Antibody variants against a DUF1798 domain-containing protein

Target sequence: MKNEALIQSSEKLMQYNNEANVKKRELTEYDFYKDMKPFVDMVDEELKKWKELAYKWIKEEKPKYIHVQQIDQVYDNLQTNVLQCFVNKGKGKRFFETHQAISYTLQNIVEQCK

Starting antibody Fv: VH: QVQLQESGPGLVKPSETLSLTCTVSGFEMLGYYLHWVRQAPGKGLEWLGVIRNLDDAVYNTPFTSRLTISVDTSKNQFSLKLSSVTAADTAVYYCARSGTAGFDHWGQGTLVTVSS VL: EIVLTQSPDFQSVTPKEKVTITCRASQSVGNLLHWYQQKPDQSPKLLIKHASTLTSGIPSRFSGSGSGTDFTLTINSLEAEDAATYYCQQEYSSPDTFGQGTKLEIK

A model of the two together, with the target as the first chain:
């Protein structure tokens, strides 16, 4: 009830961010239709829902430490990392730094919604 | 106001490269699958390929050696290049997008004729 | 490659009658089958997604059913503006493929 939808959506995105991290480390080949598209589509749908919920939360409750820029960064960065976990398996530093930044912001949102 | 619009030459000579551009508006290209589909006069629809990741496209098997699909996000465009064309490549060419299911928005199509 | 075979290729039909078009896939595509309408000199238009889900703005006289290999598009009370060519399409595996089309004409 108190921001329950935003908390649940943020936790789903944390799960997807972790799945992308695992895929980046372990995936050796993929099929566009069987592997990439189902995962990308699932994350895209949740991201759109999450962004709407997060914007509403910021407008209505004005949290002190979370701003619209961080919402936009999570949206863009997770969308990009979900694609990148299928490509260029050998280069990981920027990917893993972005993964950590996404996790940090999502965790802070969940903590501030409680 | 999602829109896709094809542009390019309507006439291409045999053995040359057919080059088309799709200009999009009303949506972010990174959020969607971007397709090319063609239709020869009086014939059915033929899927040519799709791109979502800027580095990877998937092409229909007969076209893998001749077809390139690319994206330019700064111009809101994606492109088709088909090399070594013949009269069999004469068709209406459509660009289209897909989200979670099916091609929900199409360009109006552009006729390309391959003729001497 | 998954081949989609539509039936019939062509049908001349009377307004207000029920029309059934079938699409058979050469192997299972689950529910990842979509239907399009194409009127003369126009782009295709998405009617039905995921075998049975009507696209927003499409009249309720259109419906789809089926899963796996056998799919049906139904127009329950045909109207004159439904004269068009109808295509099924799968996106289960590469390459995406379309059926050969079914042309409906009004008597």
């Amino acid at each position: 009830m108190k921001n329950e939808a935003l908390i649940q959506s943020s936790e789903k995105l944390m799960q997807y961010n972790n799945e992308a991290n695992v895929k980046k480390r372990e995936l050796t080949e993929y099929d566009f239709y069987k592997d990439m598209k189902p995962f990308v589509d699932m994350v895209d749908e949740e991201l759109k829902k999450w962004k709407e919920l997060a914007y509403k939360w910021i407008k209505e409750e004005k949290p002190k430490y979370i701003h619209v820029q961080q919402i936009d960064q999570v949206y863009d960065n997770l969308q990009t990392n979900v694609l990148q976990c299928f490509v260029n398996k050998g280069k990981g530093k920027r990917f893993f730094e972005t993964h950590q930044a996404i996790s940090y912001t999502l965790q802070n949102i969940v903590e501030q919604c409680k | 106001q999602v829109q896709l619009q094809e542009s390019g030459p309507g006439l291409v000579k045999p053995s040359e490269t057919l080059s088309l551009t799709c200009t999009v508006s009303g949506f972010e290209m990174l959020g969607y699958y971007l397709h090319w589909v063609r239709q020869a006069p009086g014939k059915g629809l033929e899927w040519l390929g799709v791109i979502r990741n800027l580095d990877d496209a998937v092409y229909n098997t007969p076209f893998t050696s001749r077809l390139t699909i690319s994206v330019d996000t700064s111009k809101n465009q994606f492109s088709l290049k088909l090399s070594s064309v013949t009269a069999a490549d004469t068709a209406v060419y459509y660009c289209a997008r897909s989200g979670t299911a099916g091609f929900d928005h199409w360009g109006q199509g552009t006729l390309v004729t391959v003729s001497s | 490659e998954i081949v989609l075979t539509q039936s019939p290729d062509f049908q001349s039909v009377t307004p207000k009658e029920k029309v059934t078009i079938t699409c058979r896939a050469s192997q299972s595509v689950g529910n990842l089958l979509h239907w399009y309408q194409q009127k003369p000199d126009q782009s295709p238009k998405l009617l039905i997604k995921h075998a049975s889900t009507l696209t927003s703005g499409i009249p309720s006289r259109f419906s789809g059913s089926g899963s796996g290999t056998d799919f049906t598009l139904t127009i329950n009370s045909l109207e004159a503006e439904d004269a068009a060519t109808y295509y099924c399409q799968q996106e289960y595996s590469s390459p995406d493929t379309f059926g050969q089309g079914t042309k409906l004409e009004i008597k």

The site on the DUF1798 domain-containing protein spans a loop bearing Phe32 and Tyr33 and a helical surface bearing Met36, Lys37, Asp41, Asp44 and Leu83. Antibody residues are marked VH or VL and numbered sequentially along each chain. None of these antibodies has been made or tested, so all structures and outcomes are predictions. Each variant is built on and compared with the incumbent, the best design so far.

Q: VH Val58 rests against target Phe32. Does Val58Met help or hurt binding?

A: It hurts predicted binding badly, and no reliable binding arrangement emerges. A long, flexible side chain may fit poorly beside this ring.

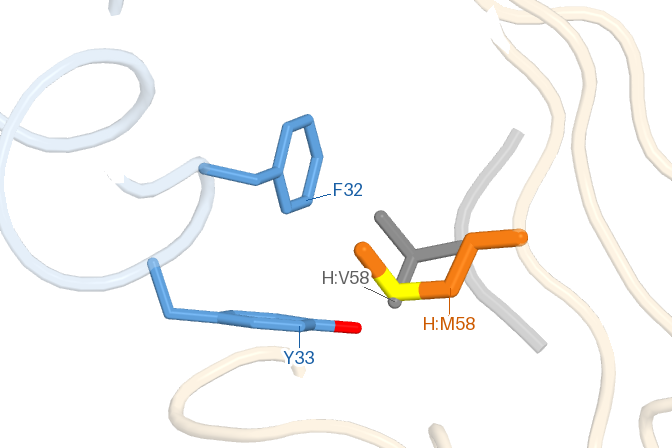
VH Val58Met near target Phe32 and Tyr33, with the old side chain gray, the new one orange and target residues blue. These views use one predicted model apiece and draw its polar contacts as dashes; only those that persist from model to model count as bonds in the text.

Q: VH Tyr33 contacts target Phe32, Lys37 and Asp41, hydrogen-bonding to the last, while VL Asp96 touches and hydrogen-bonds to target Tyr33. Where does VH Tyr33Gly with VL Asp96Leu stand against the incumbent?

A: Far behind in the predictions, with its placement uncertain. Both side chains lose their hydrogen-bonding groups, a plausible cost that cannot be apportioned here.

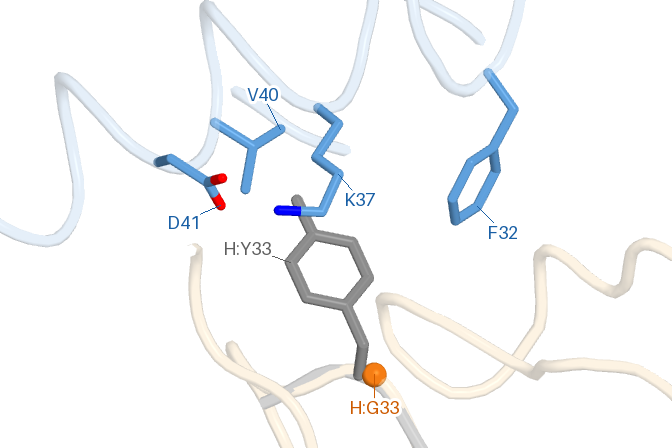
VH Tyr33Gly overlaid on the earlier pose, with target Phe32, Lys37 and Asp41.

Q: VL Ser93 only grazes target Tyr33. What would you expect from VL Ser93Gln plus VH Tyr33Gln, which replaces the ring contacting target Phe32, Lys37 and Asp41?

A: Expect much weaker binding. No dependable complex is modelled. Glutamine can hydrogen-bond but may be a poor substitute for a broad ring, and the VL mutation could also contribute.

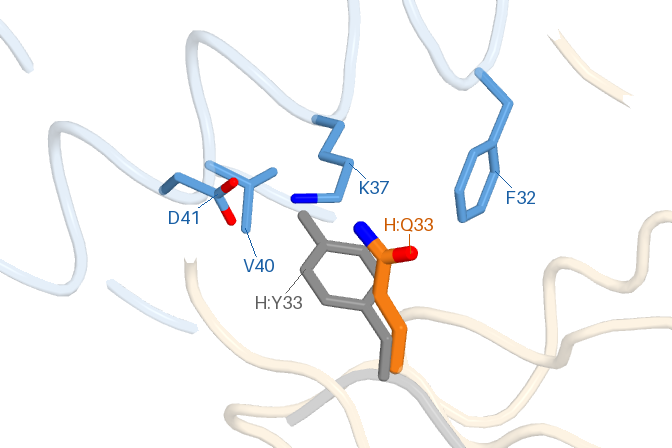
VH Tyr33Gln overlaid on the earlier pose, with target Phe32, Lys37 and Asp41.

Q: VH Gly99 lightly brushes target Lys37 and Asp41. Is Gly99Phe expected to increase affinity?

A: No, a large decrease is expected, and the docking becomes uncertain. CDR-H3 may lack room for a ring here, or may need glycine's backbone freedom.

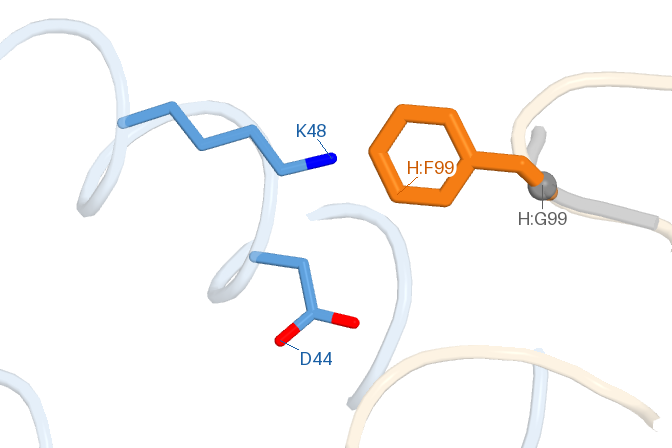
VH Gly99Phe overlaid on the earlier pose, with target Asp44 and Lys48.

Q: VL Glu91 forms a salt bridge with target Lys37, and VL Ser94 lies against target Tyr33. Does pairing Glu91Leu with Ser94Trp help or hurt?

A: It greatly hurts predicted binding, leaving no trustworthy contacts to inspect. The lost charge pair, crowding by tryptophan, or both could be responsible.

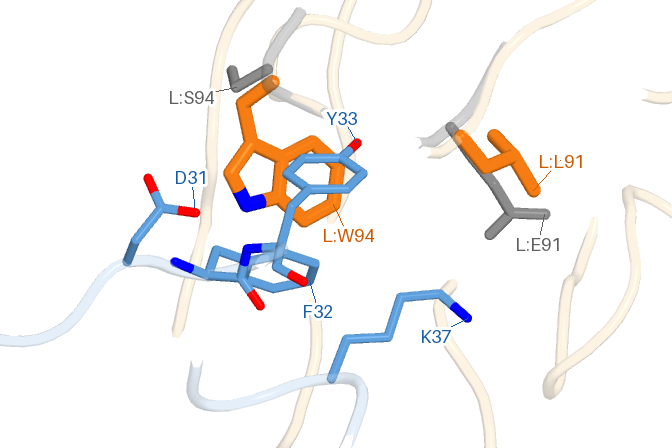
VL Glu91Leu and Ser94Trp overlaid on the earlier pose, with target Asp31, Tyr33 and Lys37.

Q: VH Leu30 skims target Gln79 and Leu83, and VH Tyr32 just reaches target Lys48. Where does Leu30Phe with Tyr32Ala stand?

A: Far behind the incumbent in computed binding, with no settled position on the target. Such faint original contacts do not explain the drop, though the shape of CDR-H1 might be disturbed.

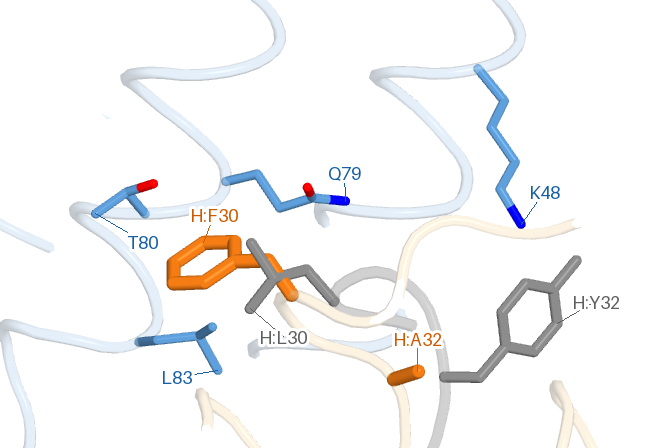
VH Leu30Phe and Tyr32Ala overlaid on the earlier pose, with target Lys48, Gln79 and Leu83.

Q: What would you expect from VH Val58Ile, which adds one carbon to the side chain touching target Phe32?

A: Expect weaker binding. The modelled complex is unreliable, but isoleucine's branched shape may put the extra bulk in an awkward place.

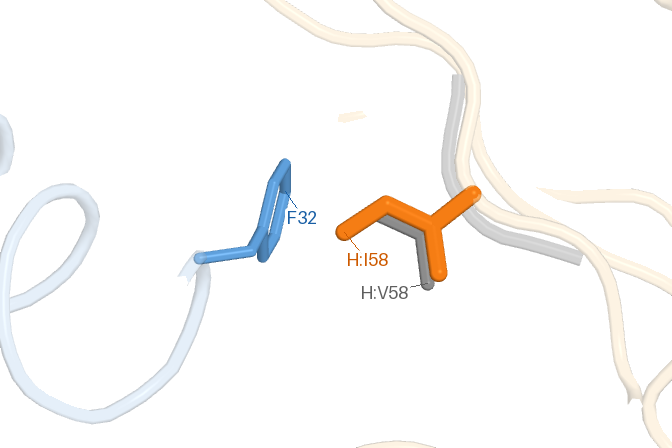
VH Val58Ile overlaid on the earlier pose, with target Phe32.

Q: VH Tyr32 has marginal contact with target Lys48, and VL Ser94 sits against target Tyr33. Is VH Tyr32Val with VL Ser94Thr expected to increase affinity?

A: No, a large decrease is expected, with no convincing pose. Both variants lacking VH Tyr32 fare badly, hinting at a structural role, but neither isolates it.

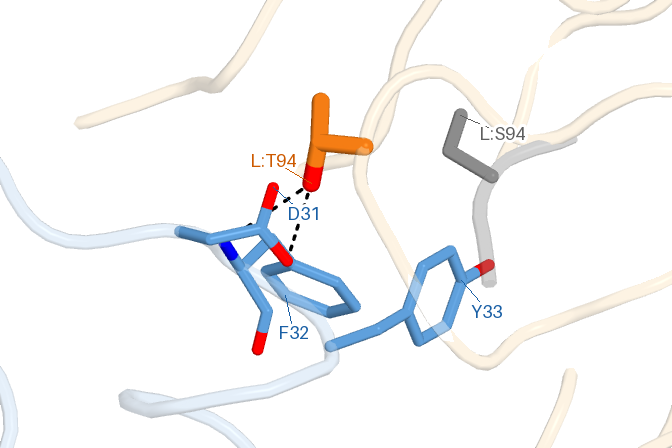
VL Ser94Thr near target Asp31, Phe32 and Tyr33.

Q: VH Val58Phe puts a ring in place of the valine touching target Phe32. Does it help or hurt?

A: It greatly helps predicted binding, and this variant becomes the incumbent. VH Phe58 meets both target Phe32 and Met36. Since methionine and isoleucine lose ground, the flat aromatic shape probably matters more than hydrophobicity alone.

Elsewhere, VH Gly99 and Thr100 gain backbone hydrogen bonds to target Lys37, and VL Glu91 settles against target Tyr33. VL Ser94 loses its packing on that ring, and VH Asp56 loses its hydrogen bond to target Tyr30.

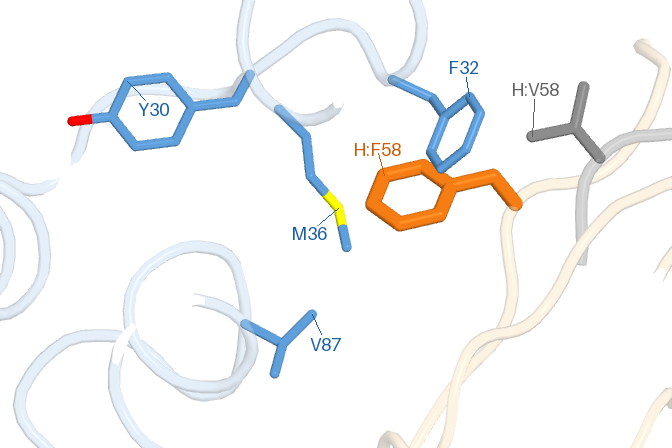
VH Val58Phe near target Tyr30, Phe32, Met36 and Val87.

Q: VH Asp56 now has no consistent target partner, while VL Asp96 still touches and hydrogen-bonds to target Tyr33. Where does VH Asp56Val with VL Asp96Gly stand?

A: Ahead in predicted binding, so both mutations are carried forward. VH Val56 nestles against target Met36, Leu83 and Val87. VL Gly96 hardly reaches target Tyr33, which gains contact with framework residue VH Trp47. Replacing a charge beside a hydrophobic patch plausibly helps, although neither mutation is tried alone.

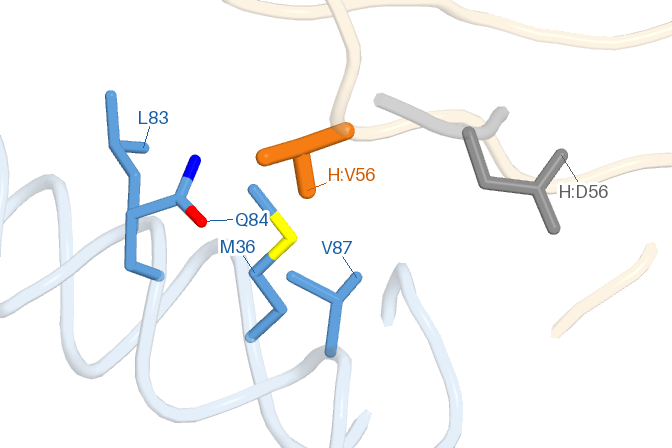
VH Asp56Val near target Met36, Leu83 and Val87, with the old binder overlaid on the new pose.

Q: VH Tyr33 contacts target Phe32, Lys37 and Asp41, and VH Val56 contacts target Met36, Leu83 and Val87. What would you expect from Tyr33Arg with Val56Thr?

A: Expect much weaker binding, with no reliable docking. Arginine might pair with target Asp41, but it sacrifices the ring and brings positive charge near target Lys37. Threonine adds a hydroxyl at a nonpolar patch. Either could be costly.

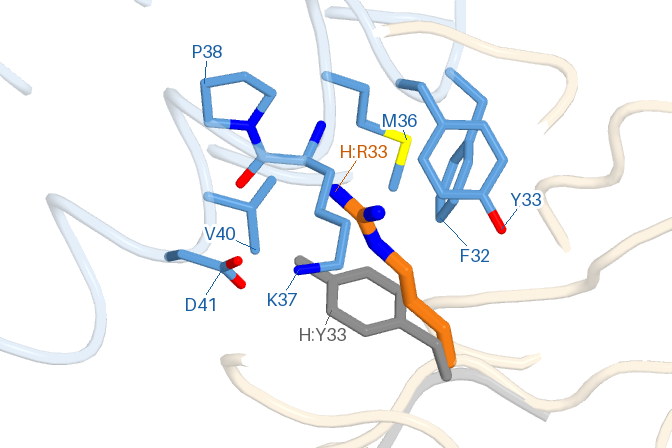
VH Tyr33Arg overlaid on the earlier pose, with target Phe32, Lys37 and Asp41.

Q: VH Asn53 leans on target Leu83 in the incumbent. Is Asn53Gly expected to increase affinity?

A: Yes, an increase is expected, and the mutation is kept. Glycine only grazes target Leu83, so contacts do not explain the gain. It may let CDR-H2 turn with less strain.

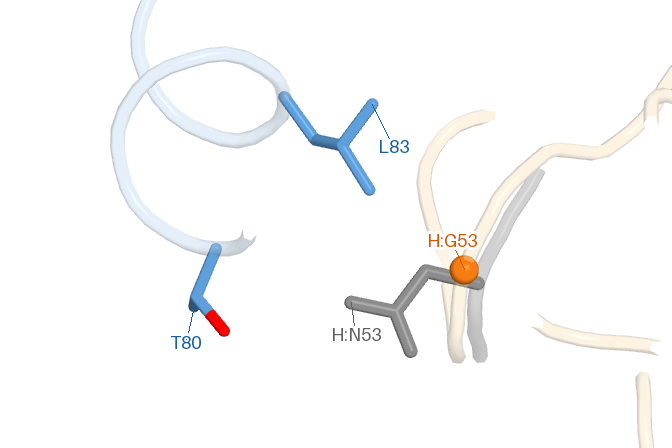
VH Asn53Gly near target Thr80 and Leu83.

Q: VL Ser93 now lies against target Lys34. Does Ser93Gly help or hurt?

A: Neither, by prediction, so the incumbent stays. Glycine makes only glancing contact with target Asp31, Tyr33 and Lys34, and the tie suggests that serine's packing adds little.

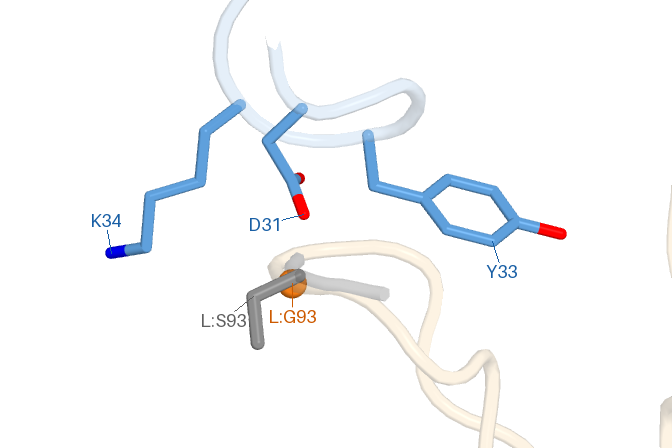
VL Ser93Gly near target Asp31, Tyr33 and Lys34.

Q: In the incumbent, VL Glu91 rests on target Tyr33. Where does Glu91Asn stand?

A: About level in predicted binding, and it is not kept. Asparagine touches the same ring, while VH His35 gains contact with target Phe32 and VH Thr100 with target Asp41. The negative charge appears dispensable in this setting.

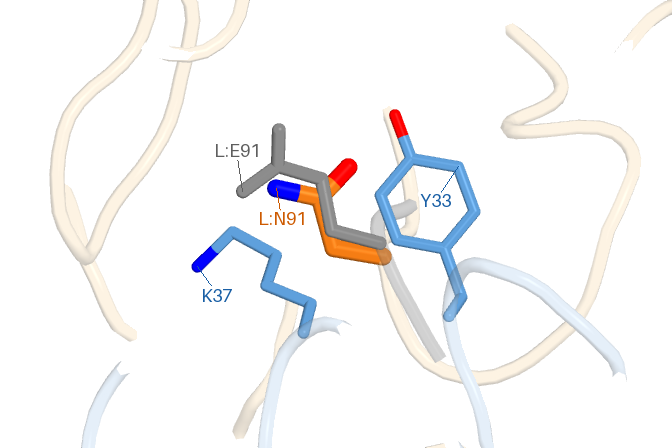
VL Glu91Asn near target Tyr33 and Lys37.

Q: What would you expect from VH Tyr33Gly alone, removing the side chain that spans target Phe32, Lys37 and Asp41?

A: Expect weaker binding. Glycine holds no lasting target contact, and the hydrogen bond to target Asp41 is gone. New contacts of VH His35 with target Phe32 and VH Phe58 with target Asp31 apparently cannot compensate.

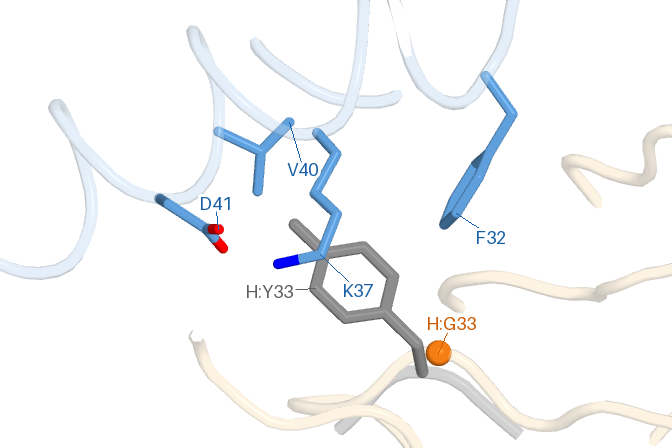
VH Tyr33Gly near target Phe32, Lys37 and Asp41.

Q: VH Ser98 has no regular target contact, and VH Thr100 makes a backbone hydrogen bond to target Lys37. Is Ser98Gly with Thr100Val expected to increase affinity?

A: No, little change is expected, and neither is kept. VH Val100 retains the bond, probably because it does not need threonine's hydroxyl. VL Glu91 gains a hydrogen bond to target Tyr33 without evident net benefit.

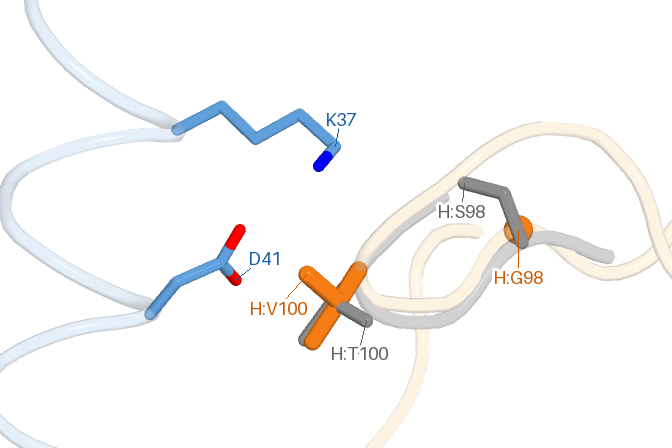
VH Ser98Gly and Thr100Val with target Lys37 and Asp41.

Q: VH Thr100 has its backbone bond to target Lys37, and VL Gly96 skims target Tyr33. Does VH Thr100Val with VL Gly96Ala help or hurt?

A: Neither, as predicted binding is about the same, and the incumbent stays. The backbone bond persists, VL Ala96 packs against target Tyr33, and VL Glu91 regains its salt bridge with target Lys37. Added contacts evidently need not make a better design.

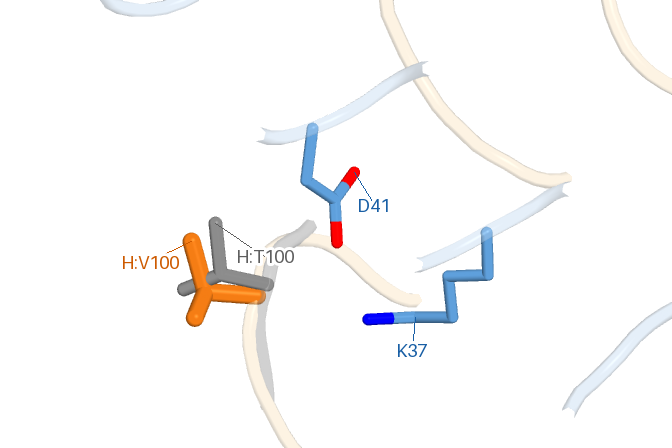
VH Thr100Val near target Lys37 and Asp41.

The best design overall carries VH Asn53Gly, Asp56Val and Val58Phe with VL Asp96Gly. Its interface is modelled with confidence, and its predicted binding is far better than that of the start.

Final sequences: VH: QVQLQESGPGLVKPSETLSLTCTVSGFEMLGYYLHWVRQAPGKGLEWLGVIRGLDVAFYNTPFTSRLTISVDTSKNQFSLKLSSVTAADTAVYYCARSGTAGFDHWGQGTLVTVSS VL: EIVLTQSPDFQSVTPKEKVTITCRASQSVGNLLHWYQQKPDQSPKLLIKHASTLTSGIPSRFSGSGSGTDFTLTINSLEAEDAATYYCQQEYSSPGTFGQGTKLEIK

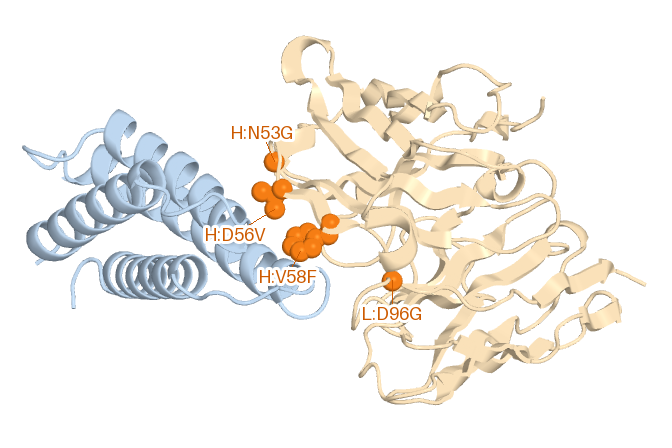
The final complex, with the target pale blue, the binder pale orange and side chains that differ from the start as orange spheres.

Against this target, the predictions favor aromatic rings around target Phe32: tyrosine at VH 33, which also hydrogen-bonds to target Asp41, and phenylalanine at VH 58, which also reaches target Met36. They favor glycine at VH 53 and, as a pair, valine at VH 56 on the hydrophobic patch and glycine at VL 96 beside target Tyr33.

In the final model, VH Arg52 forms a salt bridge with target Asp44, VH Val50 touches target Phe32, and VH Asp55 hydrogen-bonds to target Gln84, though no variant probes them. VH Gly99 and Thr100 hold target Lys37 through backbone bonds, while CDR-L3 lines target Asp31, Tyr33 and Lys34. VL 91, VL 93 and VH 100 appear to tolerate modest changes.

The predictions argue against removing the VH Tyr33 ring, placing methionine or isoleucine at VH 58, or placing phenylalanine at VH 99. Replacing VH Tyr32 or enlarging VL Ser94 also looks risky, though that evidence comes only from paired mutations.